# Side-chain swaps in a nanobody against a Streptomyces TOBE domain-containing protein

The target is a TOBE domain-containing protein from Streptomyces: MYVTHDQAEVMSLSDRIAVFMHGRLQQVGTPTEIYETPATPEVAGFIGRCNLLEGRVDSTEGETVQVELAKTGQRLRVAGVCSAGSSATVGLRSERITLTDRADAPHDGAVNVLRARIEQCSYTGARFEYELSVGGLRVHAESPVRHTDGEINLIIRPDDCLLFPAQV

The starting nanobody, numbered sequentially along its chain, is: QVQLQESGGGLVQPGGSLRLSCAASGSIFNILAMGWYRQAPGKQREQVATIYVTGDTDYADSVKGRFTISRDNAKNTVYLQMNSLKPEDTAVYYCNAKYLGYRNRVEDSWGQGTQVTVSS

Folding the sequences together gives this model.
């Protein structure tokens, strides 16, 4: 396993990767493990585009927690375990957010729904990239289609949310 | 996946002490919580103590004030210090880890168990 000390690097030996940041080992795993279950917000931000939203766990049920977002007061159901009252960061990958123009987004309790305003849209040749405002919080999302400007709903599954409890 | 190795069980007199250890290996970077459960013959497995990655701890009422869970992150090991042991603490003690597996599913790993017997 090959390592450098002076910047974040991803090294592959066989099918495993070691991620270092600021000279400290952050995670070792397969590429899929690193992408799907990053151990830290820094690892999540290193591979792919990931929104990092600060919050506090306000309740727990089984293997799901509710996180109240610090900036907006909105709540997200997030897969994971954590004690109530803990500070946590929630990661949302841009490609795991589903955008819908529907005025009456589904409320079946199995998904999170956040209301947002489109601030910018860019076409990257493969997908549309959106800069969104969720109660003043900046969120990036991708979509295969162009959406009508203005207000839009974000649909996010709890198991597509990444939980990063504050560690001591 | 996470593998767990317990140690430290044994036979002790009432009022005595034991310290259990549980070392974790494998996919340790995604562990969210570690802890101890116990099961006496004919009874359901019950939570004893949990330590979360945040450092927060949680204890069963029956062991509060007598048992202390702690973690050594450098060794990926949790400890259960059991003081003022009573005959009703007699059980097989299992180490548990809760971790994020495929697609952020919370998964459990269990140790093989270590016997604690409190008897004269």
């Amino acid at each position: 396993m090959y390592v450098t000390h002076d910047q974040a690097e991803v090294m592959s030996l066989s099918d495993r990767i070691a991620v270092f940041m600021h000279g400290r080992l952050q995670q070792v795993g397969t590429p899929t493990e690193i992408y799907e279950t990053p151990a830290t917000p820094e690892v999540a931000g290193f591979i792919g585009r990931c929104n990092l939203l600060e919050g506090r766990v306000d309740s727990t049920e089984g293997e799901t927690v509710q996180v109240e977002l610090a900036k907006t007061g909105q709540r997200l159901r997030v897969a994971g375990v954590c004690s109530a009252g803990s500070s946590a960061t929630v990661g949302l990958r841009s490609e795991r957010i589903t955008l819908t123009d529907r005025a009456d987004a589904p409320h079946d309790g199995a998904v999170n729904v956040l209301r947002a305003r489109i601030e910018q849209c860019s076409y990257t040749g493969a997908r549309f990239e959106y800069e969104l405002s969720v109660g003043g919080l900046r969120v990036h999302a991708e979509s295969p289609v162009r959406h009508t400007d203005g207000e839009i709903n974000l649909i996010i599954r709890p198991d597509d949310c990444l939980l990063f409890p504050a560690q001591v | 996946q996470v593998q767990l190795q317990e140690s430290g069980g044994g036979l002790v007199q009432p009022g005595g002490s034991l310290r259990l250890s549980c070392a974790a290996s494998g996919s340790i970077f995604n562990i969210l919580a570690m802890g101890w459960y116990r099961q006496a013959p004919g009874k359901q497995r019950e939570q004893v103590a949990t330590i979360y990655v945040t450092g927060d701890t949680d204890y069963a009422d029956s062991v509060k004030g007598r048992f202390t869970i702690s973690r050594d992150n450098a060794k990926n090991t949790v400890y259960l210090q059991m003081n003022s042991l009573k005959p009703e603490d007699t059980a097989v003690y299992y180490c548990n880890a809760k971790y994020l597996g495929y697609r952020n599913r919370v998964e459990d790993s269990w140790g093989q168990g270590t016997q604690v017997t409190v008897s004269s």

All structures and outcomes here are computed predictions, not measurements.

## D56->S

The D56->S variant is expected to bind less tightly than its parent, the best design so far. In the binder's CDR2, D56 hydrogen-bonds to target S83 and S86. Serine is shorter and uncharged, and the variant cannot be placed reliably, so this parent may depend on those bonds.

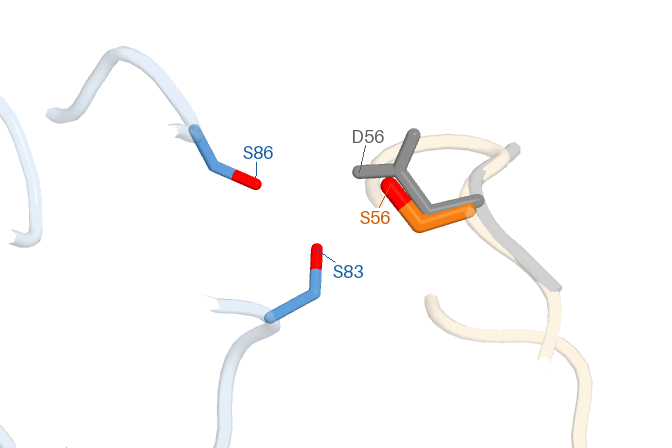
D56->S laid onto the parent's pose near target S83 and S86, with the old side chain gray, the new one orange and target residues blue. The close-ups each come from a single predicted structure, whose polar contacts are dashed; the discussion ignores those that don't recur across predictions.

## L32->E

The model says L32->E weakens the interface. Binder L32, in CDR1, rests against target G80 and V81, whereas the variant has no dependable pose. A carboxylate probably pays too much to shed its water at this nonpolar spot.

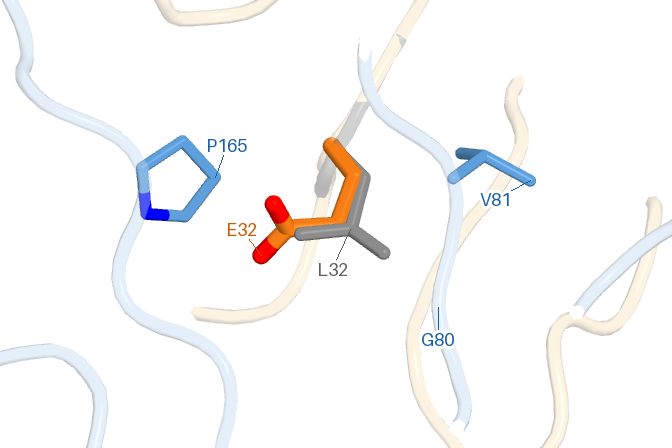
L32->E on the parent's pose, beside target G80, V81 and P165.

## T54->A

If T54->A is applied to the binder, predicted binding goes down. T54 in CDR2 lies against the ring of target P165. Alanine offers less surface, which may matter in this parent, although the variant's placement is uncertain.

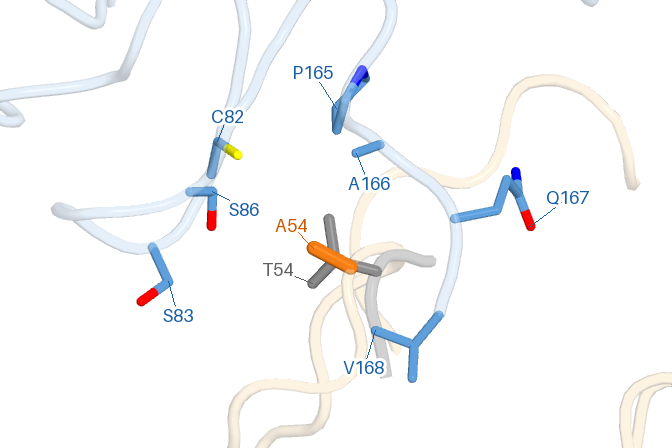
T54->A with target S83, P165 and their neighbors.

## R103->H

The R103->H variant should, by prediction, bind less tightly than the parent. R103 in the binder's CDR3 sits near the like charge of target R96. Mostly neutral histidine might ease that repulsion, yet no clear pose emerges, and the contacts do not explain the loss.

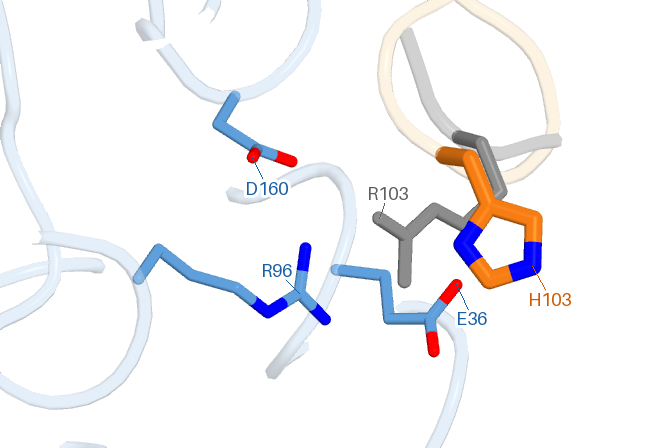
R103->H near target E36, R96 and D160.

## F29->S

In the model, F29->S weakens the interface. The ring of binder F29, in CDR1, lies along the target strand from L25 to V28. Small, polar serine probably cannot replace that broad contact, and the variant finds no settled position.

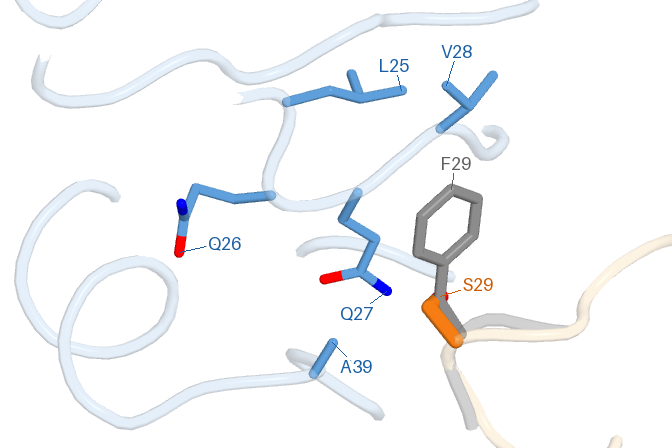
F29->S on the parent's pose, beside target L25 to V28.

## G55->D/N104->L/V106->T

With G55->D/N104->L/V106->T applied, binding is predicted to fall. In the parent, G55 grazes target V168, N104 hydrogen-bonds to the target backbone at D159 and C161, and V106 leans on target E63 and G80. Leucine's side chain cannot form hydrogen bonds, but with three swaps and no trustworthy pose, the cause remains open.

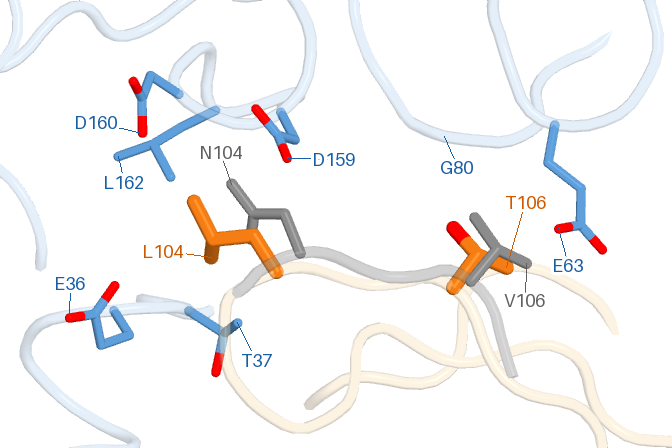
N104->L and V106->T on the parent's pose, near target E63, G80 and D159.

## R103->K

The R103->K variant is expected to bind less tightly than the parent. Lysine retains the binder's positive charge at the position near target R96, but gives no reliable pose. Since histidine also loses, arginine's shape or reach may matter, though no contact shows how.

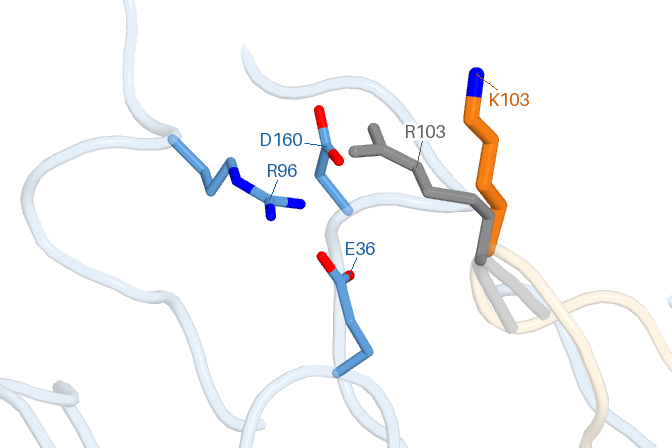
R103->K on the parent's pose, with target E36, R96 and D160.

## F29->M/Y52->T/D56->N

The model finds that F29->M/Y52->T/D56->N weakens the interface. The binder gives up the F29 ring on target L25 to V28, the Y52 ring on target C82 and S83, and the D56 charge beside target S83 and S86. The new pose is uncertain, and any of these losses could contribute.

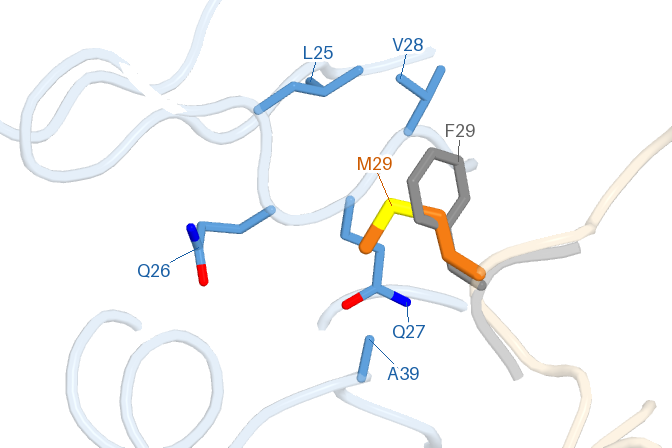
F29->M on the parent's pose, along target L25 to V28.

## F29->G

If F29->G is applied, computed binding goes down. Glycine leaves the binder no side chain to cover target L25 to V28, and no convincing pose results. Together with the serine swap, this suggests that the strand needs a large nonpolar partner.

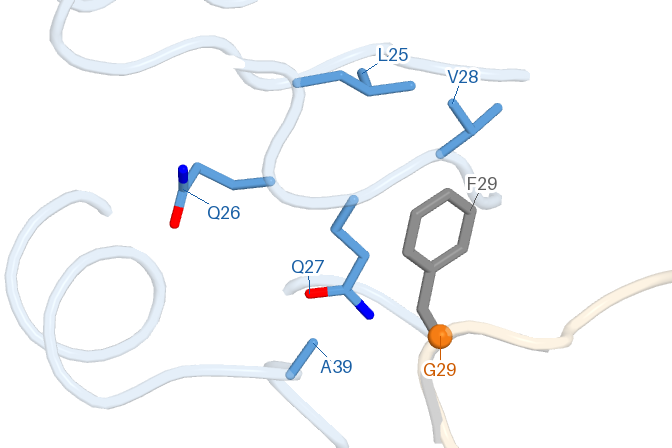
F29->G on the parent's pose, with target L25 to V28 and A39.

## S27->Y

The S27->Y variant is expected to bind more tightly than the parent. Binder S27, in CDR1, only brushes E33 on a target helix. Tyrosine lies against E33 and hydrogen-bonds to target Q27, so its longer reach probably adds useful contact. This variant becomes the parent.

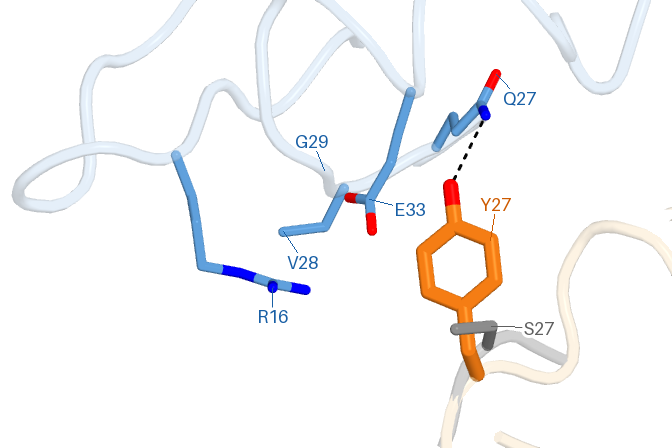
S27->Y beside target Q27 and E33.

## D56->S/D58->N/L100->R

The model says D56->S/D58->N/L100->R greatly strengthens the interface. In CDR3, binder L100 scarcely reaches target T37 and G80, whereas R100 rests on T37 and hydrogen-bonds to the target backbone at P38 and L163. Binder S56 keeps the bond to target S83 but not S86, and binder position 58 makes no steady contact before or after. Binder N104 also recovers the starting design's bond to target C161.

A long hydrogen-bond donor suits backbone carbonyls, making R100 a plausible contributor, but no variant isolates that swap. All three are carried forward, including D56->S, which lost on its own.

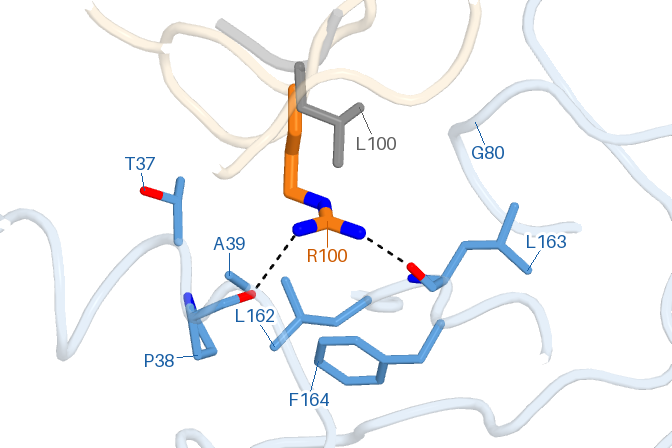
L100->R among target T37, P38 and L163.

## T54->A

If T54->A is applied to this parent, predicted binding stays about flat. Alanine only skims target P165, A166 and V168, where threonine sat against P165. Binder Y52 and V53 also lose their packing with target S83 and Q167, respectively. The improved interface may absorb a swap that hurt earlier, but the parent keeps T54.

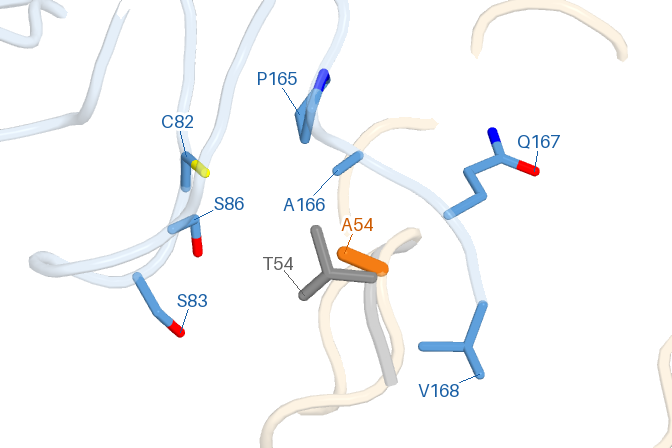
T54->A near target P165, A166 and V168.

## D108->R

The D108->R variant is predicted to bind far less tightly than the parent. Binder D108, in CDR3, lies near the like charge of target E63, so reversing it looks attractive on paper. The variant cannot be positioned with confidence, however, and the contacts leave the loss unexplained.

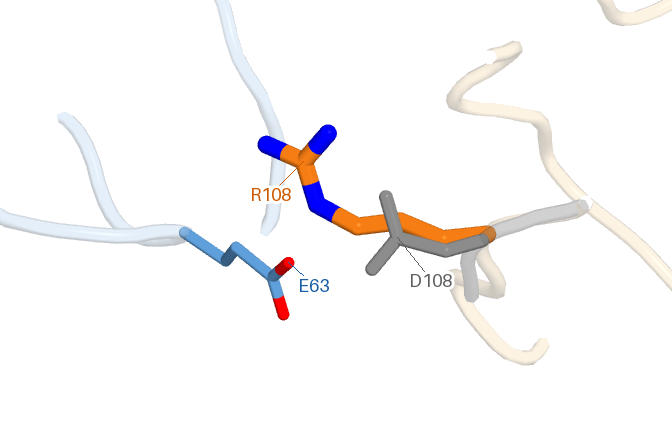
D108->R on the parent's pose, near target E63.

## F29->Y/V53->G/R105->G

In the model, F29->Y/V53->G/R105->G sharply weakens the interface. The binder adopts a different pose, with residue 29 leaving target L25 to V28 for E63 and V81. Binder V53 had covered target P165 and Q167, while G53 merely grazes target D159. The salt bridge from binder R105 to D159 disappears too. No single swap can be blamed.

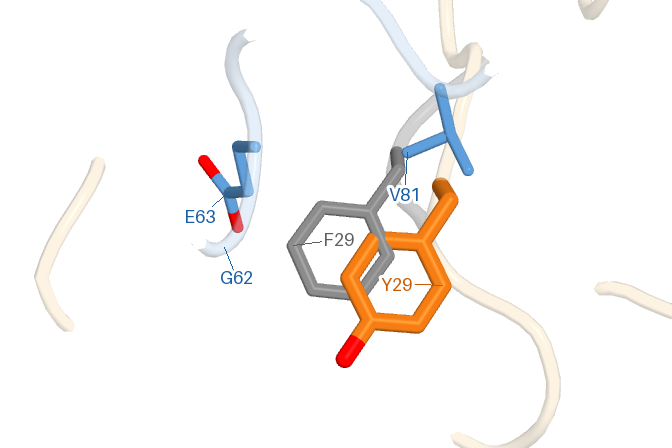
F29->Y near target G62, E63 and V81, with the parent laid onto the new pose.

## S56->I

With S56->I applied, binding is expected to stay about level. The binder trades a hydrogen bond to target S83 for packing against the same residue, suggesting that this parent does not need a polar group here. S56 is retained.

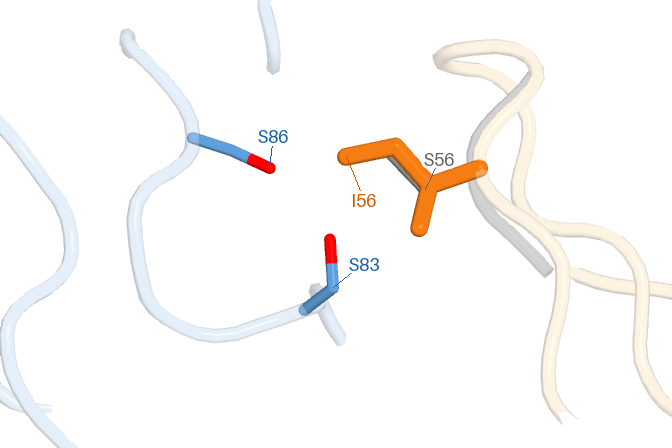
S56->I beside target S83 and S86.

## T54->Y

The T54->Y variant should, by prediction, bind less tightly than the parent. Tyrosine extends the contact from target P165 to A166 and Q167. However, binder V53 loses its packing with P165 and Q167, as does binder Y52 with target S83. The large ring appears to gain contact at its neighbors' expense.

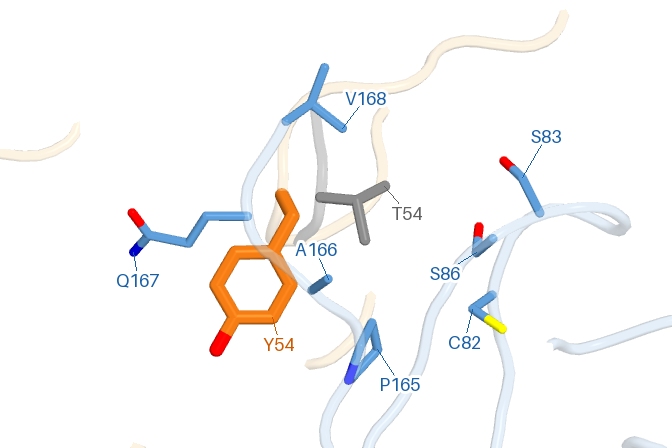
T54->Y with target S83, P165, A166 and Q167.

## T54->Y/K98->R/N104->F

The model says T54->Y/K98->R/N104->F severely weakens the interface. In the parent, T54 meets target P165, K98 forms a salt bridge with target E63 and touches V81, and N104 bonds to the target backbone at D159 and C161. Phenylalanine lacks asparagine's hydrogen-bonding amide, and T54->Y already loses alone, but the variant has no reliable pose and the damage cannot be apportioned.

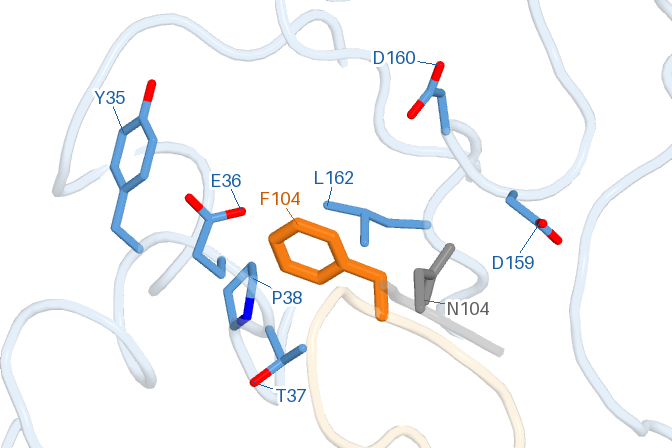
N104->F on the parent's pose, near target T37, D159 and L162.

## R100->K

If R100->K is applied, predicted binding goes up. Lysine preserves arginine's contact with target T37 and its backbone bonds to P38 and L163. Elsewhere, binder L32 gains target P165, while binder Y52 loses target V81. The slimmer cation may fit better, though its unchanged contacts do not establish why. The swap is kept.

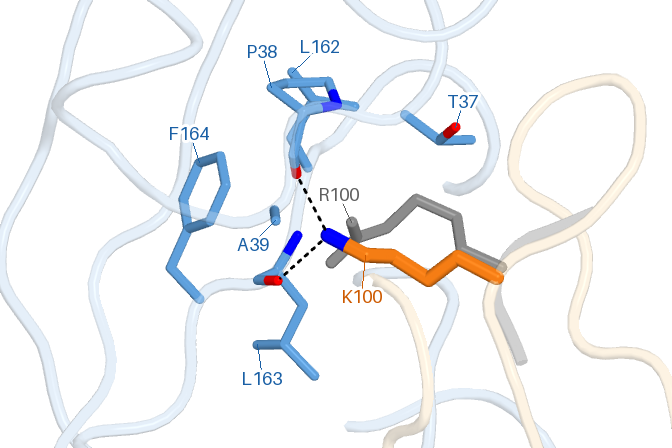
R100->K among target T37, P38 and L163.

## S27->Y/D56->S/D58->N/L100->K

The best design overall combines these four swaps and is predicted to bind far more tightly than the start: QVQLQESGGGLVQPGGSLRLSCAASGYIFNILAMGWYRQAPGKQREQVATIYVTGSTNYADSVKGRFTISRDNAKNTVYLQMNSLKPEDTAVYYCNAKYKGYRNRVEDSWGQGTQVTVSS

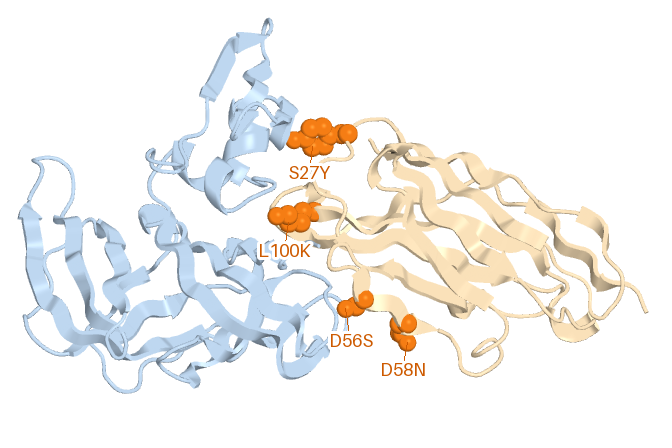
The final complex, with the target pale blue, the binder pale orange and the side chains changed from the start as orange spheres.

## What the target wants from a binder

In CDR1, the predictions favor phenylalanine at binder position 29 along target L25 to V28, tyrosine at 27 reaching target Q27 and E33, and nonpolar leucine at 32 against target G80, V81 and P165. Binder N30 hydrogen-bonds to target T37, but is never varied.

In CDR3, they favor a long, positive donor at 100, lysine over arginine, for the target backbone at P38 and L163. Binder K98, N104, R105 and V106 also carry contacts, although they are swapped only in combination. In CDR2, binder Y52, V53 and a compact T54 cover target C82, S83, P165 and Q167, while position 56 accepts serine or isoleucine in an improved parent.

The predictions disfavor shrinking binder F29, placing an acid at 32, or crowding 54 with an aromatic ring. They also caution against replacing binder R103 or D108 simply because a like charge lies nearby, since every such swap tried lowers modelled binding.